The target is a DUF1569 domain-containing protein from Bacteroidota.

Target sequence: MSQKSETEKVGSKEFFTPKALSVYTKRINRLTPHSERQWGTMEADQMLHHLNLACGSSLGYFNLADESTFLTRTIFKWLLIDILPQMPKGLKMPVGFKIPLNRHFDFEQEKNILLEIIATATSSKSTSSWTAHVGFGHLSNSQWAKLLSKHIDYHLKQFGV

Starting binder: MSELTPEDLEELVKLGMERAEEKVGPGPNPDHPKFDEFFPEFKKEAREILKKRYPDHPDYKDQ

Backbone model:
Amino acid sequence: MSQKSETEKVGSKEFFTPKALSVYTKRINRLTPHSERQWGTMEADQMLHHLNLACGSSLGYFNLADESTFLTRTIFKWLLIDILPQMPKGLKMPVGFKIPLNRHFDFEQEKNILLEIIATATSSKSTSSWTAHVGFGHLSNSQWAKLLSKHIDYHLKQFGV
Amino acid sequence: MSELTPEDLEELVKLGMERAEEKVGPGPNPDHPKFDEFFPEFKKEAREILKKRYPDHPDYKDQ
Repeated sequence: MSQKSETEKVGSKEFFTPKALSVYTKRINRLTPHSERQWGTMEADQMLHHLNLACGSSLGYFNLADESTFLTRTIFKWLLIDILPQMPKGLKMPVGFKIPLNRHFDFEQEKNILLEIIATATSSKSTSSWTAHVGFGHLSNSQWAKLLSKHIDYHLKQFGV
Repeated sequence: MSELTPEDLEELVKLGMERAEEKVGPGPNPDHPKFDEFFPEFKKEAREILKKRYPDHPDYKDQ
């Protein structure tokens, strides 16, 4: 298998396409309950639940409280979404996306939920009906594509896929 | 090296805000009447810091 096919990525301009769904499905299907994290503290089932919360909350799958501040809606939104090409490793996450210690999840169920959330997100014609991001507030279509593509890629890489 | 740590990000924000404040006045306070002038200057300063710190990085080069 070539290195290019193992490092397939979804760019932000491709996020709202069937290609994005195909790439994410292939990468996610390489995960197992025993996939090992490359950094951070989560296990694979916890990471899947984290992505379900982070990607699904604005699509209505979860009802999470707003945590945004003036700085996160302005300076940090711009830096993390519009400027940096990838998420810094070890960045703090919103409390609503954190997984409590000792909480575990059904790996296959969480994986199937994530695939559904990604299918819904990538098939959307517009993000105008999406609720505001828990940490960054309102995002444009372009900003959602940038954030989601970087965030999903970050956690898939975190688990070697 | 193209990867920023969270500490690098905090330093970038601090320095960018400091430089912007020197040029256009008090920084990012939600009640501050000059934030509309401050934020564009912060963006300019942050881009300059990234370009200088990572001169060969394709995403931070001047476009």

All structures and effects described here come from a structural model, so they are plausible predictions that have not been checked by measurement.

The binder is first modified through L9F/P30E/R47K, and its predicted affinity holds steady. Leu9, in the binder's first helix, rests against target Phe76, Leu79 and Leu80, and the larger Phe9 also reaches Leu84 and Leu91. In the binder's loop, Glu30 gives up the contact Pro30 makes with target Phe70, and Pro28 loses target Leu71. Lys47, in the second helix, lies against target Trp78 just as Arg47 does. Gains and losses may be cancelling. The starting binder remains the template, meaning the best design so far, on which the next variant is built.

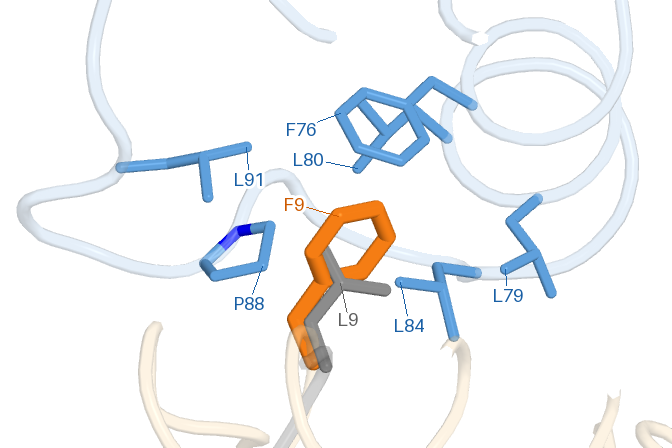
L9F beside target Phe76, Leu79, Leu80, Leu84, Pro88 and Leu91, with the old side chain in gray, the new one in orange and target residues in blue. These views use one predicted model apiece and draw its polar contacts as dashes; only those that persist from model to model count as bonds in the text.

L9I/L12N/P28E appears to impair predicted binding severely. No reliable complex emerges, so only the old contacts can guide us. Binder Leu12 sits on target Leu79, and Pro28 meets target Phe70, Leu71 and Ile75. Putting an amide and a charge against these nonpolar groups is probably costly, and the branched Ile9 may fit differently from leucine. The mutations cannot be separated, and none is kept.

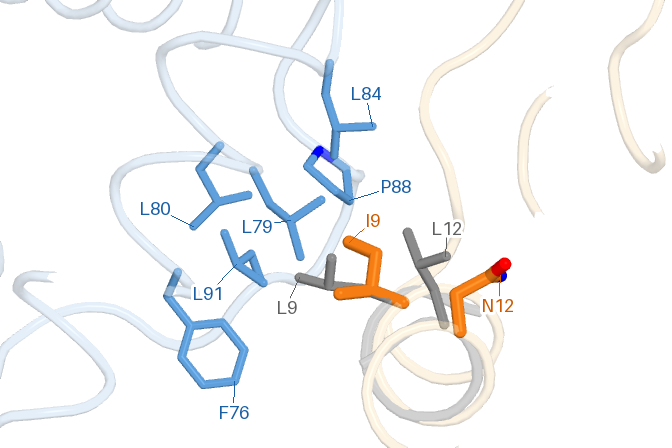
L9I and L12N laid onto the template's pose, near target Phe76, Leu79, Leu80, Leu84, Pro88 and Leu91.

Predicted affinity for the L4G/L12D/V13L variant drops sharply, again with no trustworthy pose. Glycine removes the side chain that binder Leu4 offers to target Leu84. Asp12 would bring a negative charge up to target Leu79, and Leu13 adds bulk where Val13 meets target Ile75 and Phe76. Both this variant and the last make position 12 polar, which makes it a suspect without proving it responsible. The template stands.

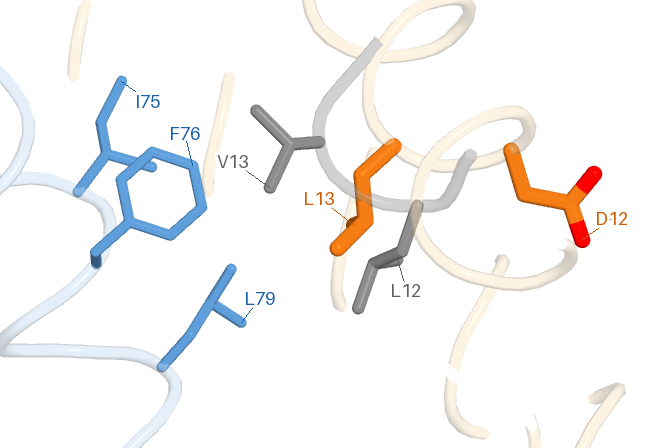
V13L and L12D placed on the template's pose, with target Ile75, Phe76 and Leu79.

Variant P6V/K43G/Y60F behaves in the model as a badly compromised binder, with no dependable placement on the target. In the template, Pro6 meets the target loop at Lys89, Gly90 and Leu91, Lys43 lies along target Trp78, and Tyr60 touches target Leu84 and Pro85. Gly43 could both uncover the tryptophan and loosen the binder's second helix, although Val6 or the loss of the Tyr60 hydroxyl may also matter. All are discarded.

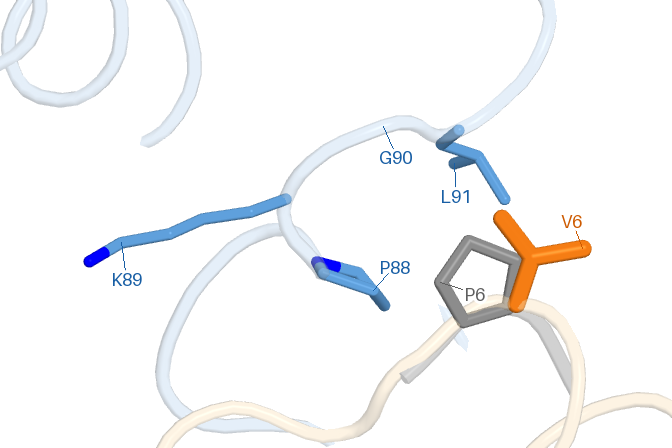
P6V superimposed on the template's pose, next to target Pro88, Lys89, Gly90 and Leu91.

With L4V/L9F/M17L, the binder's predicted affinity rises. Phe9 keeps the leucine's partners, target Phe76, Leu79 and Leu80, and extends to Leu84, Pro88 and Leu91. Val4 still touches target Leu84, and Leu17 takes over from Met17 at target Ile75. The gain comes even though binder Glu3 loses its salt bridge to target Lys89 and Pro28 loses target Leu71. An aromatic ring filling this hydrophobic hollow is an attractive explanation, but L9F brought no net gain in the first variant, so the credit belongs to the combination. This becomes the template.

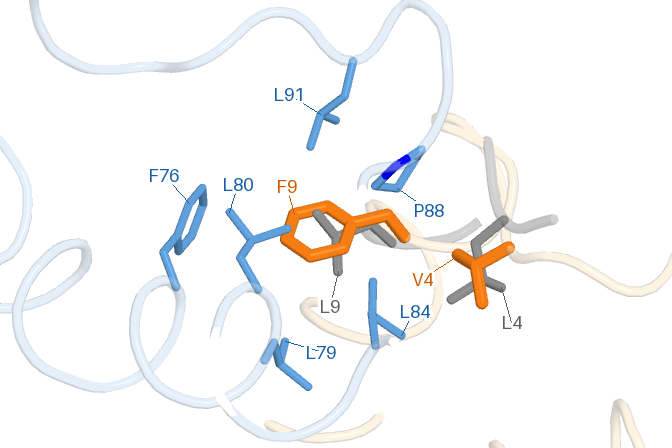
L9F and L4V among target Phe76, Leu79, Leu80, Leu84, Pro88 and Leu91.

L12M/D59A appears to have no real effect on predicted binding. Met12 covers target Leu79 as Leu12 does, consistent with a site that accepts a long nonpolar side chain. In the binder's C-terminal tail, Ala59 preserves the contact Asp59 makes with target Pro85, so the carboxylate seems dispensable. The template is unchanged.

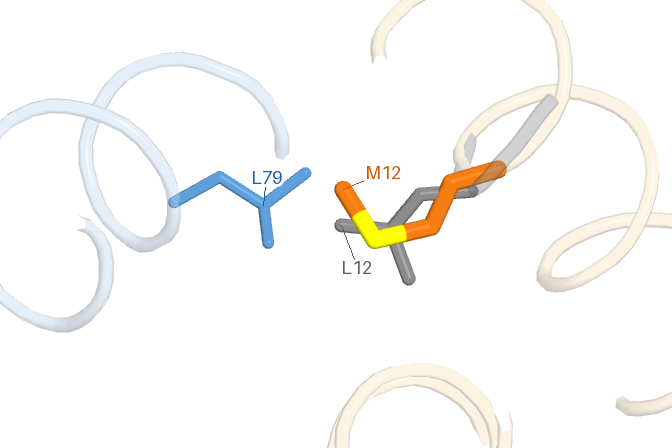
L12M against target Leu79.

Predicted affinity for the P6G/Q63L variant goes up. Pro6 rests against the target loop from Pro88 to Leu91, whereas Gly6 forms a backbone-to-backbone hydrogen bond with target Lys89. Glycine has the amide hydrogen that proline lacks, and no side chain to hinder a close approach. At the binder's C-terminus, Gln63 has no lasting partner, but Leu63 finds target Ile83, a natural hydrophobic match. Binder Tyr60 also regains contact with target Leu84. Either mutation could drive the gain, and both enter the template.

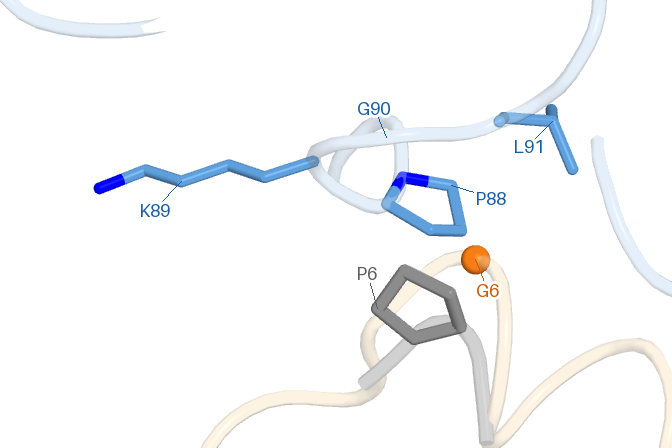
P6G alongside target Pro88, Lys89, Gly90 and Leu91.

Variant F9Y/L12V/Y60D is predicted to be a weaker binder. Tyr9 retains the contacts of Phe9, adds target Leu84 and hydrogen bonds to the backbone of target Phe76. Val12 still reaches target Leu79, though with a shorter side chain. Asp60, however, loses the hold that Tyr60 has on target Leu84 and Pro85, and binder Asp59 leaves Pro85 too, while His57 moves in. The disturbed tail is a plausible cause, but the smaller valine or the cost of burying a hydroxyl could contribute. A new hydrogen bond does not guarantee a net gain, and the variant is dropped.

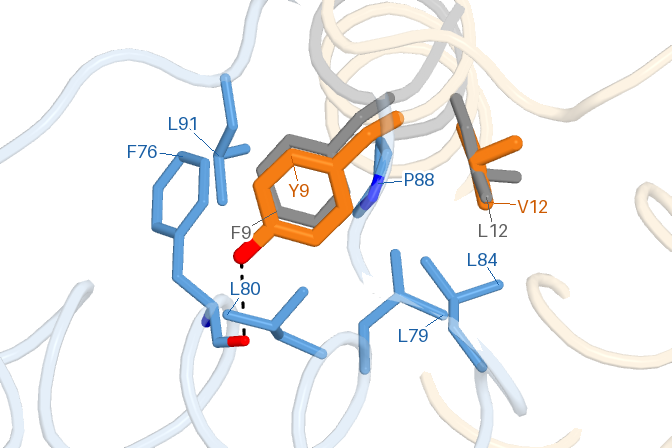
F9Y and L12V with target Phe76, Leu79, Leu80, Leu84, Pro88 and Leu91.

When the template is modified through F9L/L50Y, its computed affinity falls. Leu9 keeps target Leu79 and Leu80 and touches Leu84, but lets go of Phe76 and Leu91. In the second helix, Tyr50 adds target Ile83 to the Leu84 contact made by Leu50. Meanwhile binder Tyr60 loses target Leu84 and Asp59 loses target Pro85, as though the larger ring were displacing the tail. Poorer filling at position 9 and crowding at position 50 are both reasonable readings. Phe9 and Leu50 stay.

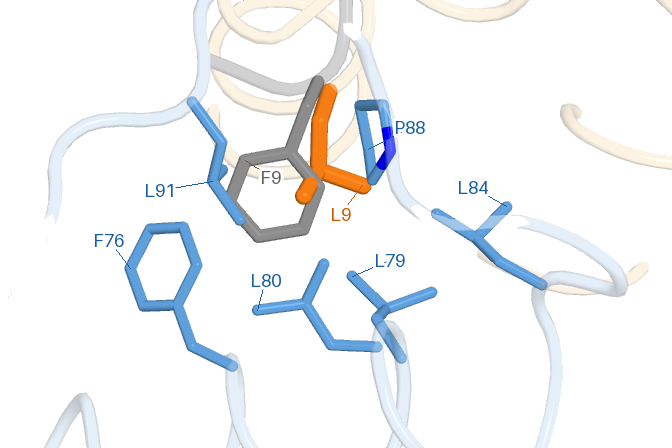
F9L amid target Phe76, Leu79, Leu80, Leu84, Pro88 and Leu91.

K51R/R53S/D62N appears to impair binding in the model. None of these binder positions has a persistent target contact before or after mutation, so direct contacts do not explain the result. Elsewhere, binder Pro28 loses target Ile75 and Leu50 loses target Leu84, while Leu17 gains target Leu71 and Phe38 gains Ile75. An indirect effect on the binder's shape is possible. The template is retained.

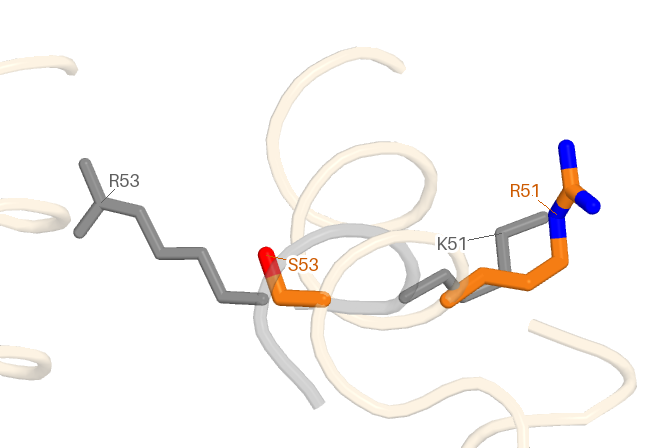
K51R and R53S, with no target residue near enough to be drawn.

Predicted affinity for the P30E/R47K/D59N variant stays about the same. Glu30 gives up the proline's contact with target Phe70, and nearby Pro28 slips off target Ile75. Lys47 preserves the contact with target Trp78, presumably because lysine, like arginine, has a hydrocarbon stem to lay against the ring. Asn59 still meets target Pro85. Nothing is carried forward.

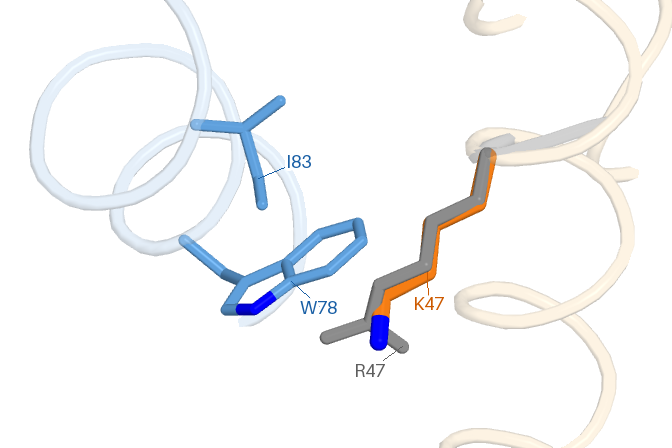
R47K near target Trp78 and Ile83.

Variant P30E/D62N behaves in the model as the template's equal. This time Glu30 keeps the contact with target Phe70 and adds a salt bridge to target Arg73, while binder Pro28 again loses target Ile75. An ion pair at the edge of an interface competes with water, which may be why it yields no net benefit. Asn62, like Asp62, has no stable target partner, and its tolerance here suggests that the earlier K51R/R53S/D62N loss owes more to position 51 or 53. The template stays.

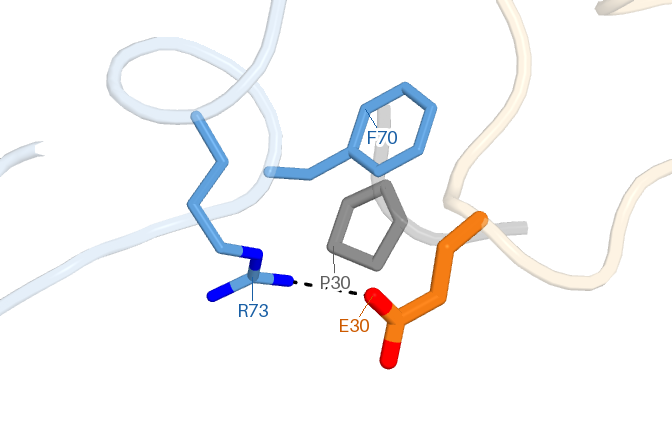
P30E with target Phe70 and Arg73, the old binder laid onto the new pose.

Modifying the binder through K14R/N29D/P30E leaves its expected affinity roughly level. Position 14, in the first helix, has no consistent target contact as either lysine or arginine, and Asp29 only grazes target Phe70, as Asn29 does. Glu30 trades the proline's contact with Phe70 for the salt bridge to target Arg73, apparently an even exchange. These mutations are not adopted.

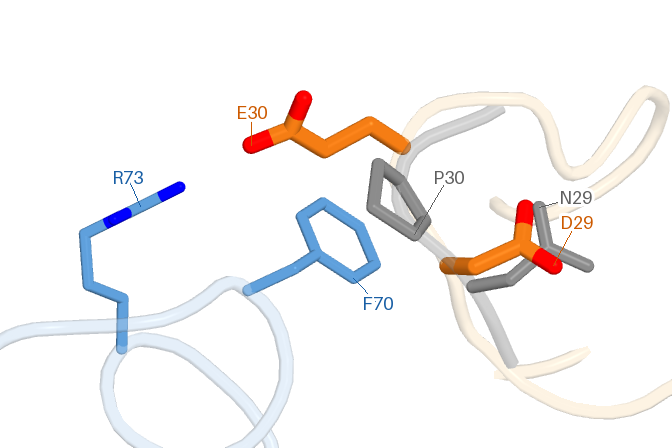
P30E and N29D near target Phe70 and Arg73.

E10Q/L63M appears to make no difference to predicted binding. Binder Glu10 only brushes target Lys92, and Gln10 does the same, so there is probably little electrostatic benefit to lose. Met63 replaces Leu63 against target Ile83, suggesting that either flexible nonpolar side chain will serve. The template is kept.

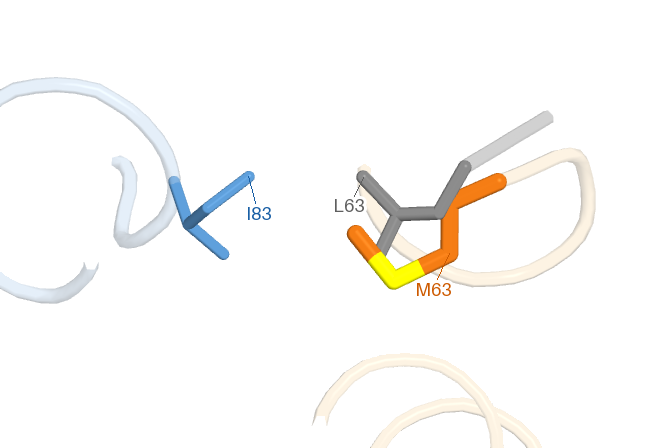
L63M against target Ile83.

Predicted affinity for the N29D/P30E/R47K variant is essentially unchanged. Binder Asp29 remains on the fringe of target Phe70, Glu30 again swaps that ring for a salt bridge with target Arg73, and Lys47 stands in for Arg47 on target Trp78. These positions seem to tolerate such substitutions without rewarding them, and the template stays as it is.

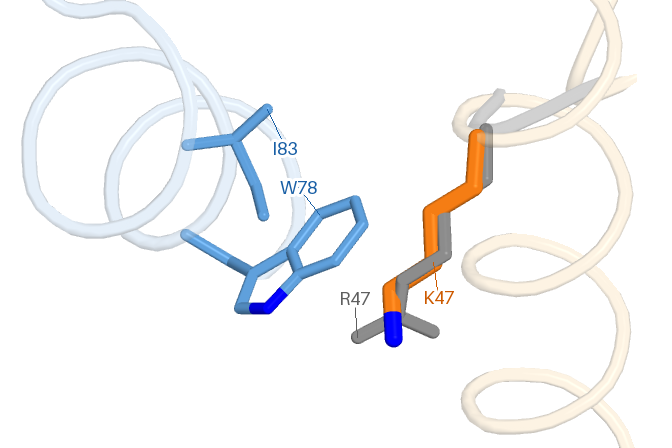
R47K beside target Trp78 and Ile83.

Variant L12V/F39L/D59M comes out of the model as a poorer binder. Phe39, in the second helix, spans target Thr74, Ile75 and Trp78, whereas Leu39 only skims Thr74 and Ile75 and no longer reaches the tryptophan. Val12 and Met59 keep their contacts with target Leu79 and Pro85 respectively, and binder Pro28 picks up target Leu71. Losing the aromatic ring is the most visible change, but both variants containing L12V are predicted to be weaker, so valine may share the blame. The variant is set aside.

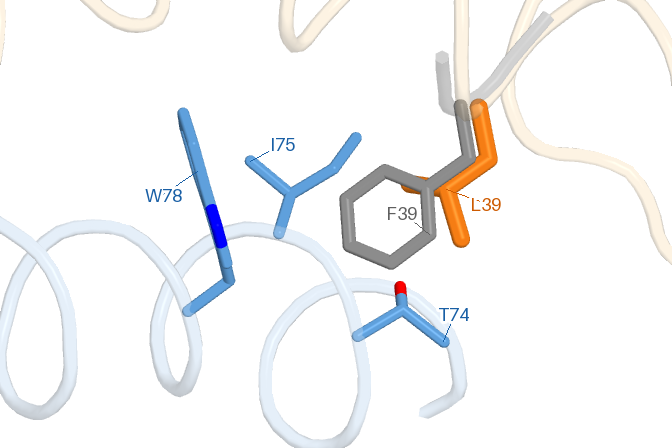
F39L facing target Thr74, Ile75 and Trp78.

The best design overall is the starting binder with L4V/P6G/L9F/M17L/Q63L. It is predicted to bind better than the start, and its interface is modelled with confidence.

Final binder: MSEVTGEDFEELVKLGLERAEEKVGPGPNPDHPKFDEFFPEFKKEAREILKKRYPDHPDYKDL

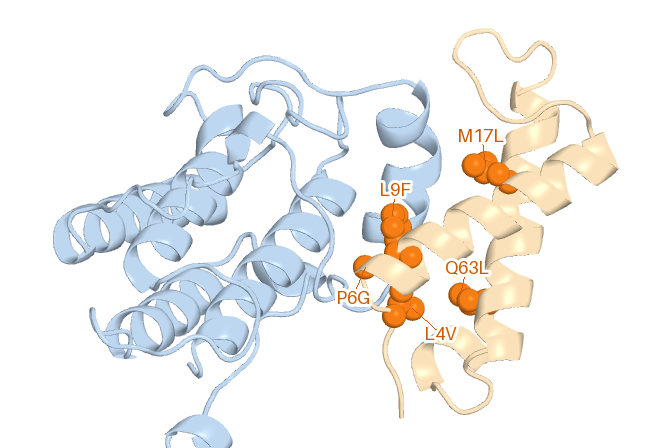
The whole final complex, with the target in pale blue, the binder in pale orange and the side chains that differ from the start as orange spheres.

For this target, the predictions favor broad nonpolar coverage of the helical stretch from Phe70 to Ile83 and the loop that follows. On the binder's first helix, that means phenylalanine at position 9 against target Phe76, Leu79, Leu80 and Leu91, leucine or methionine at 12 against Leu79, and aliphatic residues such as Val13 and Leu17 over Ile75. Near the N-terminus, binder Val4 covers target Leu84 and Pro88, and Gly6 allows a backbone hydrogen bond to target Lys89.

On the second helix, the favored design keeps aromatic Phe35, Phe39 and Phe42, which together cover target Phe70, Thr74, Ile75 and Trp78, although only position 39 was varied. Binder Lys43, Ala46 and arginine or lysine at 47 also line Trp78. Binder Leu50, Tyr60 and leucine or methionine at 63 cover target Ile83, Leu84 and Pro85. Binder positions 10, 14, 29, 30, 59 and 62 tolerate some change, and a salt bridge to target Arg73 brings no predicted gain.

The predictions argue against polar or shorter residues at binder position 12, smaller side chains at 9 or 39, glycine at 4 or 43, acidic residues at 28 or 60, and extra bulk at 50. Even changes away from the interface, as at 51 and 53, deserve care. Each of these warnings comes from mutations made in combination, so none is established on its own.